The target was the Holliday junction resolvase RusA-like endonuclease from Actinomycetes.

Target sequence: MTTTTAVELVLDDIVATRLVSGNRRIHHMVRAQVCAYWRKLAHDAAITAYGTADAGEAWHRRARIVITARFPDKRRRDVSNLYPYVAKPLVDGLIDARVLPDDDDLHVIGPDLRRDPDRGPHRLTIRIEDLA

Starting binder sequence: MDFSEFSDEQIEEMRERLVRKLAAEPGYARRLSRLSPEELRREFADFVRHAKELPGDEAREQMALFFEMVPPEEARVFYRAVRA

Modelled complex:
């Protein structure tokens, strides 16, 4: 029996063009807008799932984070390229929502990026597994 | 494009729209708030130059992000120019 301490945030209806590969050299204005998009999306999803935390509190002291990306096709992709402009901002959004106190190695294991083996409209799923 | 055709007022409206979109990126938003209108024209022109060097799909997508910041009354003119 697995515990019920893992939370999954499902990001549907995402803007697929904001899934920007980290190996692309993009203008800092675009980078800032893309990062802001993902950071807000994760924040809002976390607030919906957890609610607003008490001042100075976080929902988890320490967690493992897995981000799974679903694509509408089976084209080969290196999803690790989504770290700098997608995964990192997503974690920043979780910190903004007080899911975790900070994103350093004392509080976060990961994020680990994975590809959903099933096809479907673009989706990101953020799994947050409590480790404390 | 060098944005000389945009008034300082229009440039300020574009700044406000961009800063609002960057609420989650306060460092860059703060930097933008400190630019003069002329410096901001150069920032926008640099973005457009960069976007035009991209492959077609990527160029369109980055330009779409930029057009979200253009005042509505001017967006039609720039949108037509980009699509032509």
């Amino acid at each position: 029996m697995t515990t019920t301490t893992a939370v999954e945030l499902v990001l549907d209806d995402i803007v697929a063009t904001r899934l920007v590969s980290g190996n692309r050299r993009i203008h800092h204005m675009v980078r800032a807008q893309v990062c802001a998009y993902w950071r807000k999306l994760a924040h809002d999803a976390a607030i919906t799932a957890y609610g607003t935390a008490d001042a100075g509190e976080a929902w988890h002291r320490r967690a493992r984070i897995v981000i799974t990306a679903r694509f509408p096709d089976k084209r080969r992709r290196d999803v690790s390229n989504l770290y700098p402009y997608v995964a990192k901002p997503l974690v920043d959004g979780l910190i903004d929502a007080r899911v975790l106190p900070d994103d350093d190695d004392l509080h976060v294991i990961g994020p680990d990026l994975r590809r959903d083996p099933d096809r479907g409209p673009h989706r990101l799923t953020i799994r947050i597994e409590d480790l404390a | 494009m060098d944005f000389s055709e945009f008034s300082d007022e229009q440039i300020e409206e574009m700044r406000e729209r961009l800063v609002r979109k960057l609420a989650a990126e306060p460092g860059y938003a703060r930097r933008l708030s400190r630019l003069s209108p002329e410096e901001l024209r150069r920032e926008f022109a640099d973005f457009v130059r960069h976007a035009k060097e991209l492959p077609g799909d990527e160029a369109r997508e980055q330009m779409a992000l930029f057009f979200e910041m253009v005042p509505p009354e001017e967006a039609r003119v720039f949108y037509r120019a980009v699509r032509a």

All structures and binding outcomes described here were computed, not measured.

## Mutant 1: D46→E

D46, in the binder's third helix, hydrogen-bonded to target H27. The predicted effect of D46→E on affinity was detrimental, and the parent sequence was kept. No reliable bound pose emerged. Since the charge was unchanged, the extra methylene probably made the side chain too long for this spot.

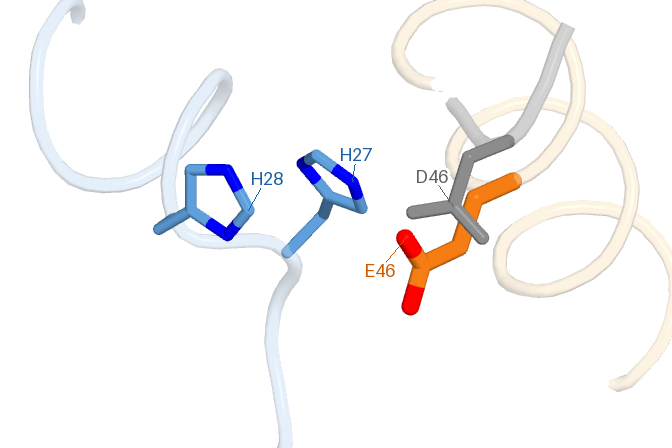
D46→E beside target H27 and H28, with the old side chain gray, the new one orange and target residues blue. The close-ups each come from a single predicted structure, whose polar contacts are dashed; only those that persist from model to model count as bonds in the text.

## Mutant 2: E25→R

E25, in the loop after the binder's first helix, rested against target A36. Once E25→R was adopted, the binder was predicted to bind more loosely, so the mutation was dropped. The mutant could not be placed with confidence. Target R39 lay nearby and may have repelled the new positive charge.

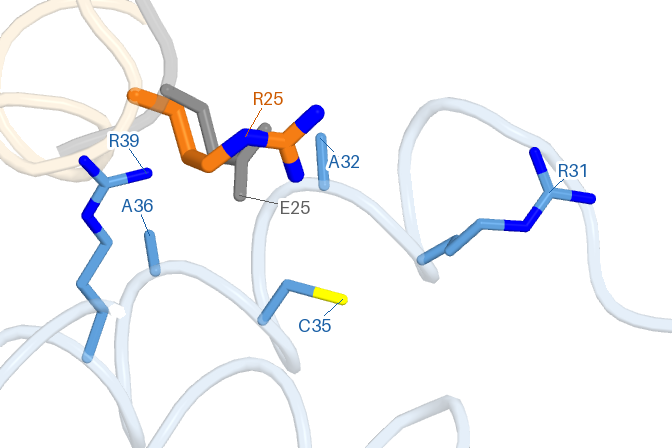
E25→R with target R31, A32, C35, A36 and R39.

## Mutant 3: D46→S/E61→L

This mutant changed the hydrogen-bond partner of target H27, along with E61 in helix 4, which only grazed target T17. In the model, D46→S/E61→L left affinity higher, and the mutant became the parent sequence. S46 kept the bond to H27, L61 packed against T17, and binder F47 gained a backbone hydrogen bond to H27. A short polar residue and a better nonpolar contact could each have helped, but their contributions were not separated.

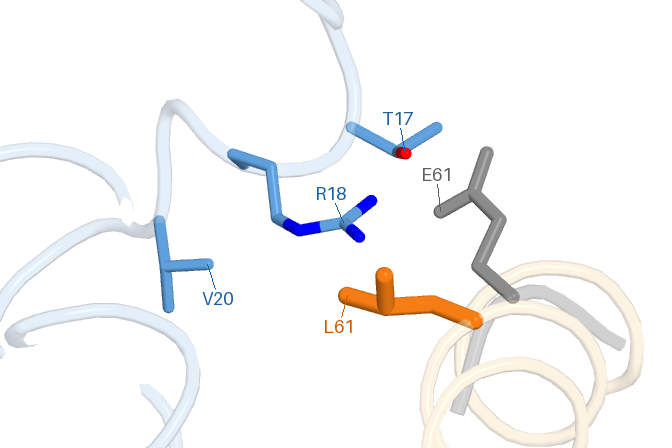
E61→L with target T17, R18 and V20.

## Mutant 4: E43→Y/E68→Q

E43 in helix 3 hydrogen-bonded to target H28 and leaned on target M29, while E68 in helix 4 lightly brushed target R18. When E43→Y/E68→Q was introduced, the predicted complex was much weaker, and the pair was discarded. No dependable pose was found. Losing two carboxylates opposite a surface rich in arginine and histidine was a plausible cause, as was the bulk of tyrosine.

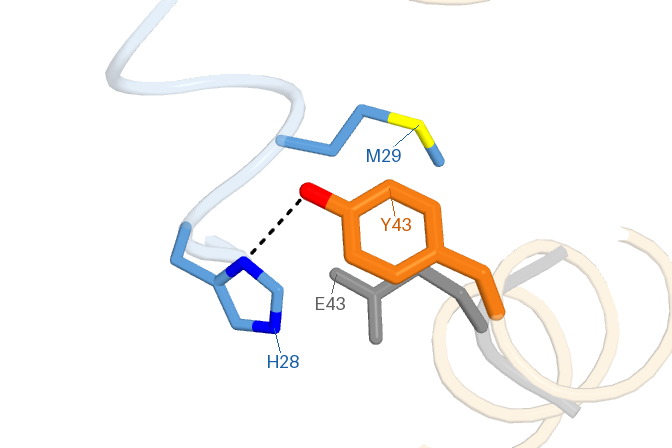
E43→Y with target H28 and M29.

## Mutant 5: E25→R/H50→E

In the parent sequence, E25 now formed a salt bridge with target R39 and touched target C35 and A36. H50 in helix 3 lay along target R25, I26 and H27, hydrogen-bonding to the backbone of the last. For predicted binding, E25→R/H50→E was very harmful, and neither mutation was retained. The bound arrangement was uncertain. The charge reversal had already been unfavorable alone, so the part played by E50 remained unclear.

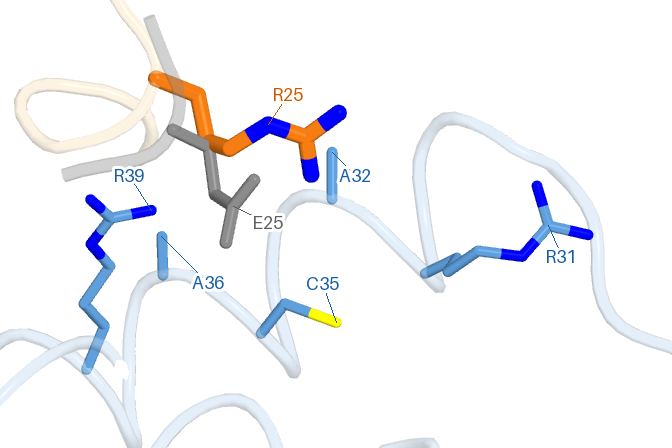
E25→R with target R31, A32, C35, A36 and R39.

## Mutant 6: E25→M/E43→F

Hydrophobic residues replaced two binder glutamates, the salt-bridge partner of target R39 and the hydrogen-bond partner of target H28. The computed effect of E25→M/E43→F on affinity was detrimental, and the parent sequence stood. The mutant had no well-defined pose. Neither new side chain could reproduce those polar interactions, which may have explained the loss.

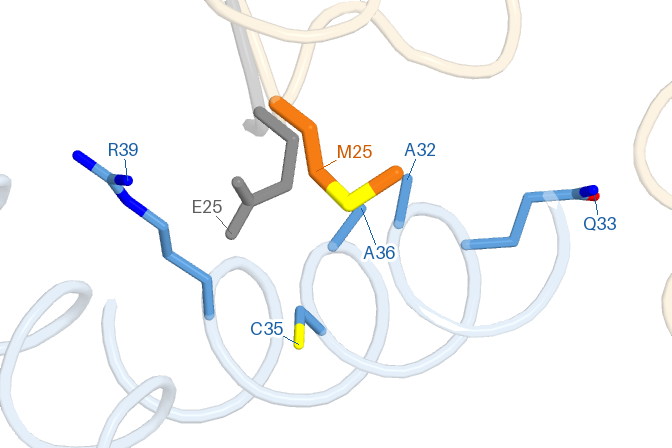
E25→M, laid onto the parent's pose, with target A32, Q33, C35, A36 and R39.

## Mutant 7: H50→L/L54→I/Q62→A

H50 ran along the target's R25–H27 loop, binder loop residue L54 just reached target R25, and Q62 in helix 4 touched target V30. With H50→L/L54→I/Q62→A adopted, the binder was expected to bind far more loosely, and all three were dropped. No trustworthy pose resulted. Removing two polar side chains near an exposed loop backbone may have been costly, although no single mutation could be blamed.

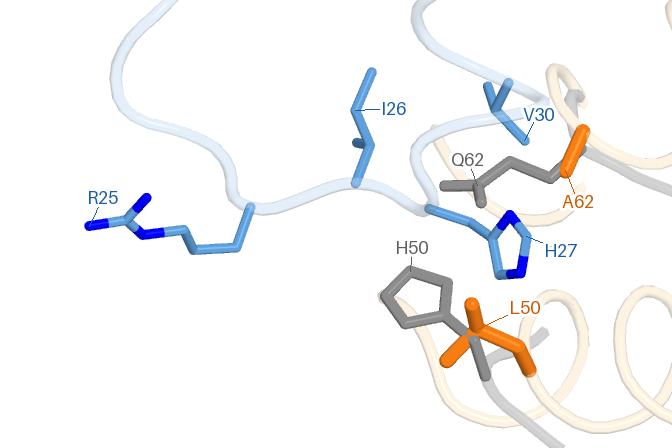
H50→L and Q62→A with target R25, I26, H27 and V30.

## Mutant 8: A24→D/F47→Y

The binder's loop residue A24 sat against target A36 and R39, with a backbone hydrogen bond to R39. F47 in helix 3 packed against target H27 and V30. It appeared from the model that A24→D/F47→Y left affinity much lower, so the parent sequence remained. The mutant's placement was unresolved. Either a carboxylate or a ring hydroxyl could have been hard to accommodate in a closely packed contact.

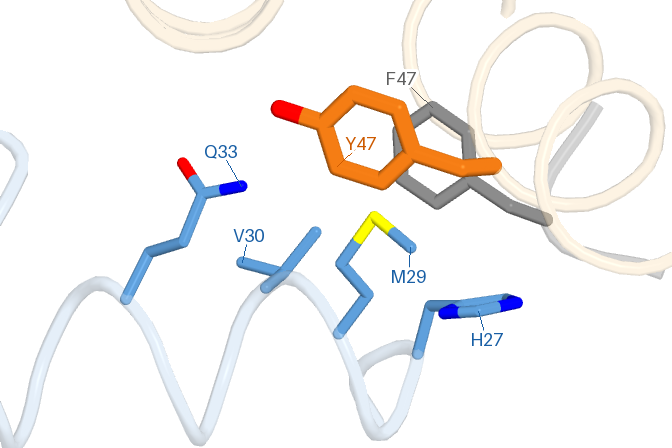
F47→Y with target H27, M29, V30 and Q33.

## Mutant 9: E25→V/F47→I/L61→A

This mutant altered the binder's salt bridge to target R39, its aromatic contact with target H27 and V30, and its leucine contact with target T17. When E25→V/F47→I/L61→A was introduced, the modelled complex was far weaker, and the set was rejected. No convincing pose was obtained. The lost charge and smaller side chains probably removed too many interactions at once.

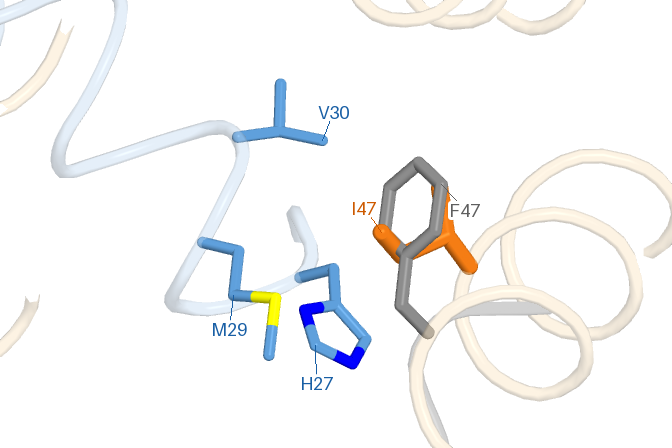
F47→I with target H27, M29 and V30.

## Mutant 10: V82→I

V82, in the binder's fifth helix, made no lasting contact with the target. For predicted binding, V82→I was highly beneficial, and it entered the parent sequence. I82 also stayed clear of the target. Elsewhere, target Q33 gained hydrogen bonds to binder L65, through the backbone, and to binder E68, while binder L18, A24 and Q62 each lost a packing contact. The extra carbon may have adjusted the binder's helical packing, but the contacts did not readily explain so large a gain.

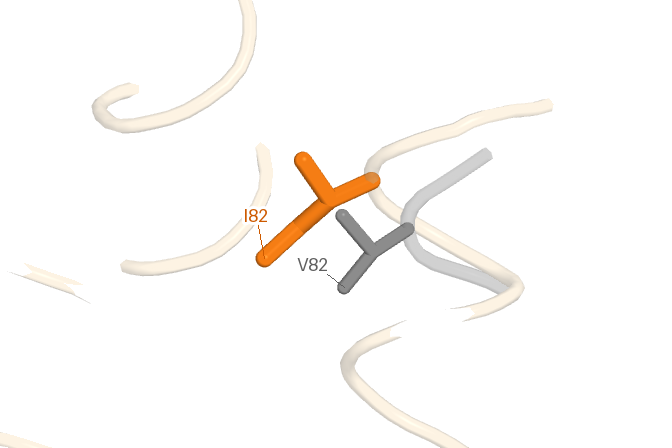
V82→I, with the old binder laid onto the new pose and no target residue near enough to draw.

## Mutant 11: F66→V

F66 in helix 4 packed against target M29. The expected effect of F66→V on affinity was strongly detrimental, and phenylalanine was kept. V66 only skimmed target M29, V30 and Q33, although binder E43 picked up a contact with M29. Valine was probably too small to cover this hydrophobic patch.

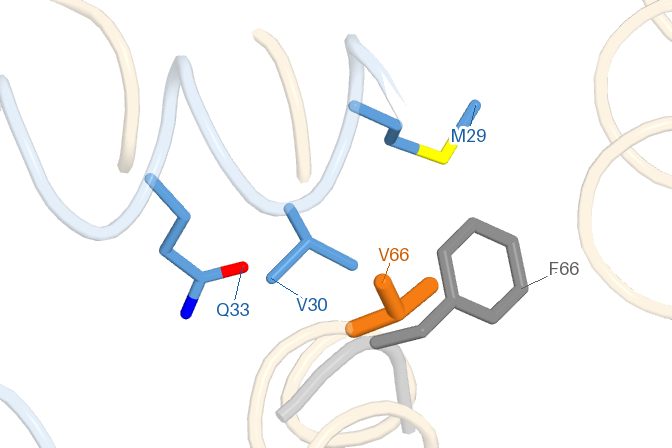
F66→V with target M29, V30 and Q33.

## Mutant 12: E43→F/L65→V

E43 packed against and hydrogen-bonded to target H28. L65 in helix 4 touched target R18 and V30 and made a backbone hydrogen bond to target Q33. Once E43→F/L65→V was adopted, predicted binding was much looser, and the pair was set aside. The pose could not be established. Every mutant with an aromatic residue at 43 had lost ground, though always with a second mutation. Here the shorter reach and lower helix propensity of valine may also have mattered.

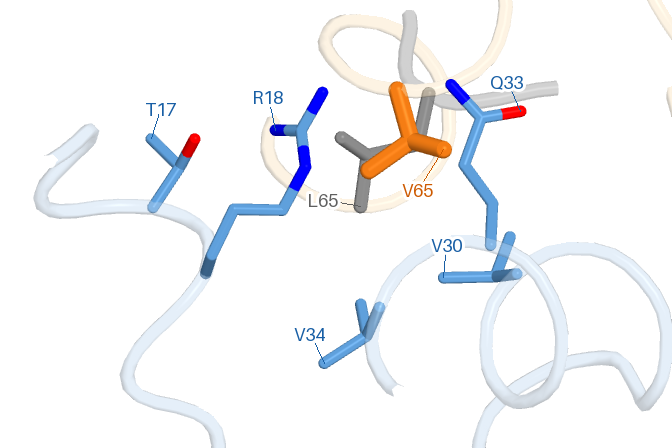
L65→V with target T17, R18, V30, Q33 and V34.

## Mutant 13: G27→D

G27, near the start of the binder's second helix, had no persistent target contact. By the calculation, G27→D left affinity far lower, and the parent sequence was unchanged. D27 made no steady contact either. Binder A24 regained packing against target R39, and binder L61 shifted from target T17 to target R24. These small rearrangements did not account for the loss.

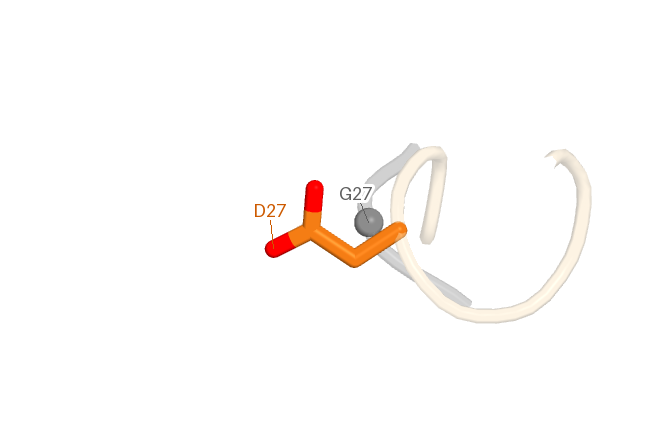
G27→D, with no target residue close enough to draw.

## Mutant 14: A51→V

A51 in helix 3 followed the interface residue H50 but had no steady target contact itself. When A51→V was introduced, the predicted complex was tighter, and the mutation was carried forward. V51 remained off the interface. Binder L61 added a contact with target R24, while binder L18, H50 and E68 lost interactions with target M29, I26 and Q33, respectively. The benefit was presumably indirect, perhaps through packing within the binder.

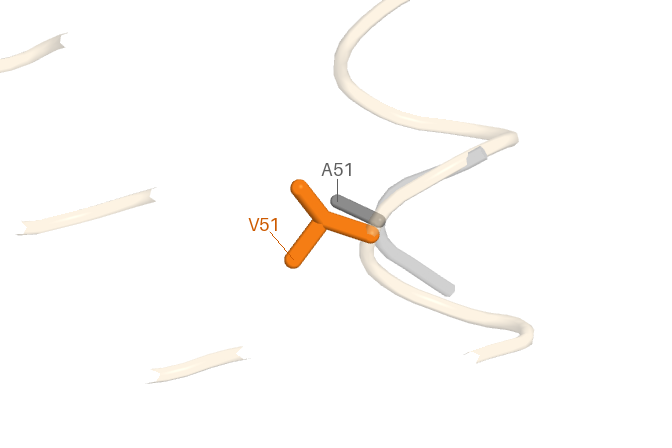
A51→V, with no target residue within drawing range.

## Mutant 15: R15→K/G27→D/V70→F

R15 in helix 1, G27 in helix 2 and V70 in the loop after helix 4 all lacked stable target contacts. For computed binding, R15→K/G27→D/V70→F was beneficial, and all three joined the parent sequence. None of the new residues engaged the target, but binder F66 extended its packing to target V30 and binder E25 lost touch with target A32. Because G27→D had been strongly unfavorable alone, its effect either depended on the surrounding sequence or was outweighed by the other two.

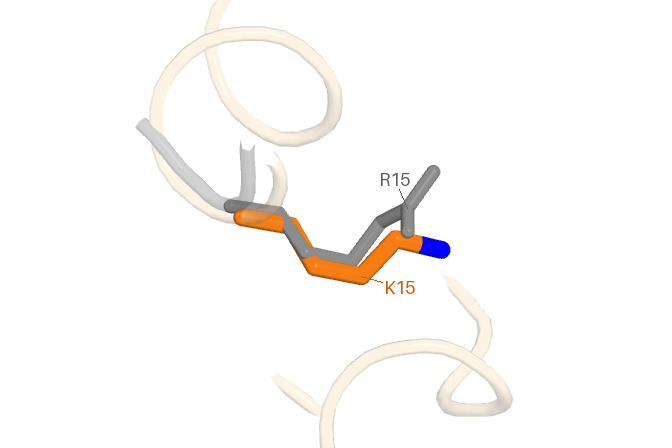
R15→K, with no target residue near enough to show.

## Mutant 16: A24→R/S46→A/F47→L

A24 lay against target A36 and K40, with its backbone bond to target R39. S46 hydrogen-bonded to target H27, and F47 contacted both H27 and target V30. The predicted effect of A24→R/S46→A/F47→L on affinity was severely detrimental, and none was kept. R24 of the binder gained a hydrogen bond to target H43 and a salt bridge to target D96. However, binder residues 46, 47 and 50 all lost their hydrogen bonds to H27, and residues 47 and 66 no longer packed against V30. Damage at the center seemed to outweigh new contacts at the edge.

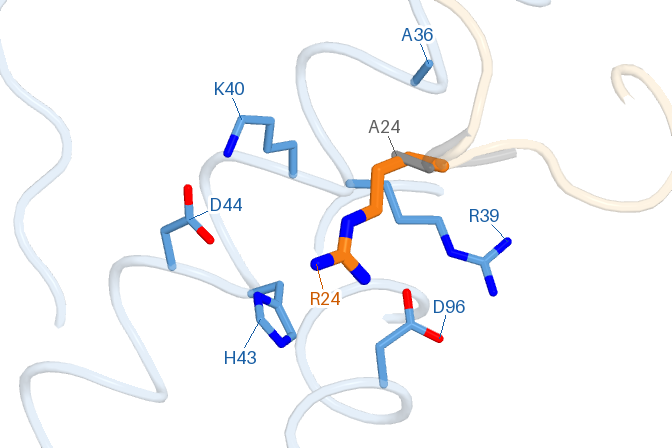
A24→R with target A36, R39, K40, H43, D44 and D96.

## Mutant 17: F44→L/S46→V/E58→L

F44 in helix 3 packed against target M29, S46 bonded to target H27, and E58 in helix 4 formed a salt bridge with target R24. With F44→L/S46→V/E58→L in place, the binder was predicted to bind much more loosely, and the parent sequence was retained. L44 fell out of contact, V46 scarcely reached H27, and L58 could only pack against R24. The backbone hydrogen bonds linking binder F47 and H50 to H27 also disappeared, as they had in the previous mutant. This suggested that a polar residue at 46 helped to hold the loop.

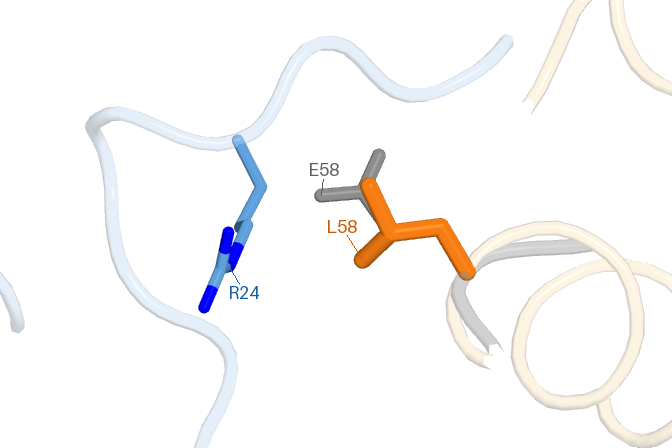
E58→L with target R24.

## Mutant 18: L61→S

L61 packed against target T17 and R24. It would seem that L61→S left predicted affinity about where it was, and leucine stayed. S61 traded the packing for a hydrogen bond to R24. The exchange appeared roughly even, implying that this position did not require a hydrophobic residue.

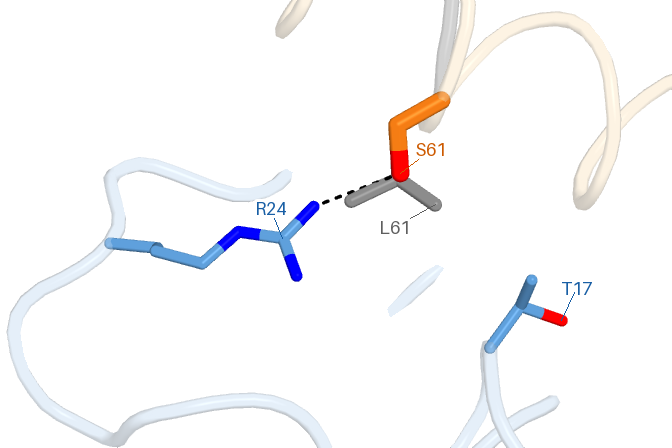
L61→S with target T17 and R24.

## Mutant 19: A24→S/H50→Q

A24 contacted target A36, R39 and K40, while H50 lay along target R25–H27 and hydrogen-bonded to the backbone of R25 and H27. When A24→S/H50→Q was introduced, the modelled complex was essentially no different in strength, and the parent sequence was kept. S24 preserved alanine's contacts, probably because it was similarly small. Q50 retained only the packing against H27, and binder L61 lost target T17. The hydrogen bonds of H50 therefore seemed dispensable in this setting.

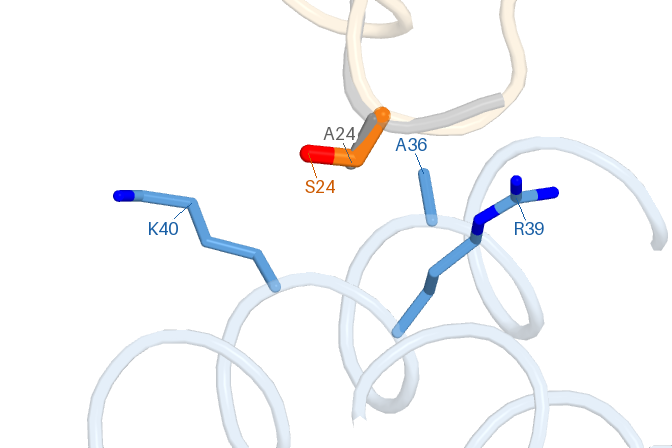
A24→S with target A36, R39 and K40.

## The resulting design

The best design was mutant 15, which carried R15→K/G27→D/D46→S/A51→V/E61→L/V70→F/V82→I. It had a confidently modelled interface and was predicted to bind far better than the starting binder.

Final binder sequence: MDFSEFSDEQIEEMKERLVRKLAAEPDYARRLSRLSPEELRREFASFVRHVKELPGDEARLQMALFFEMFPPEEARVFYRAIRA

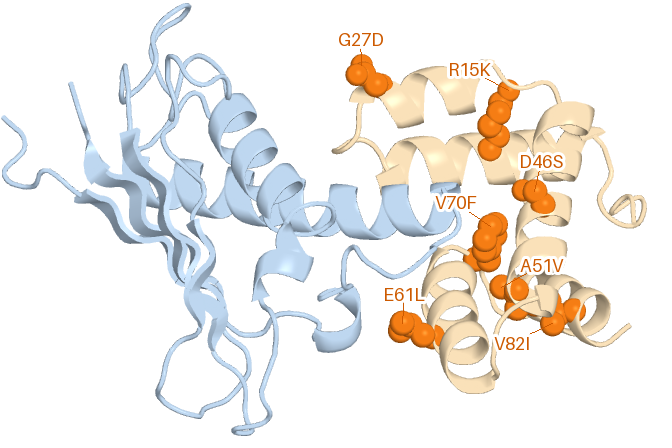
The final complex, with the target pale blue, the binder pale orange and side chains that differ from the start shown as orange spheres.

The predictions favored a binder that held the target's R25–H27 loop with polar groups and covered the adjacent M29 and V30 with large hydrophobic ones. On the binder, this meant a short hydrogen-bonding residue such as serine at 46, phenylalanine at 44, 47 and 66, and leucine at 65. The evidence was most direct at 46 and 66, since the others were changed only in combination. Around this center, the favored design placed binder glutamates 25, 43, 58 and 68 opposite target R39, H28, R24 and R18, respectively.

Binder position 24 accepted small residues, 50 accepted histidine or glutamine, and 61 accepted leucine or serine. The predictions argued against shrinking the central hydrophobic residues, making 46 longer or nonpolar, placing a positive charge at 25, and exchanging the interface glutamates for hydrophobic residues. They also favored slightly larger nonpolar side chains at 51 and 82, positions that made no steady contact with the target.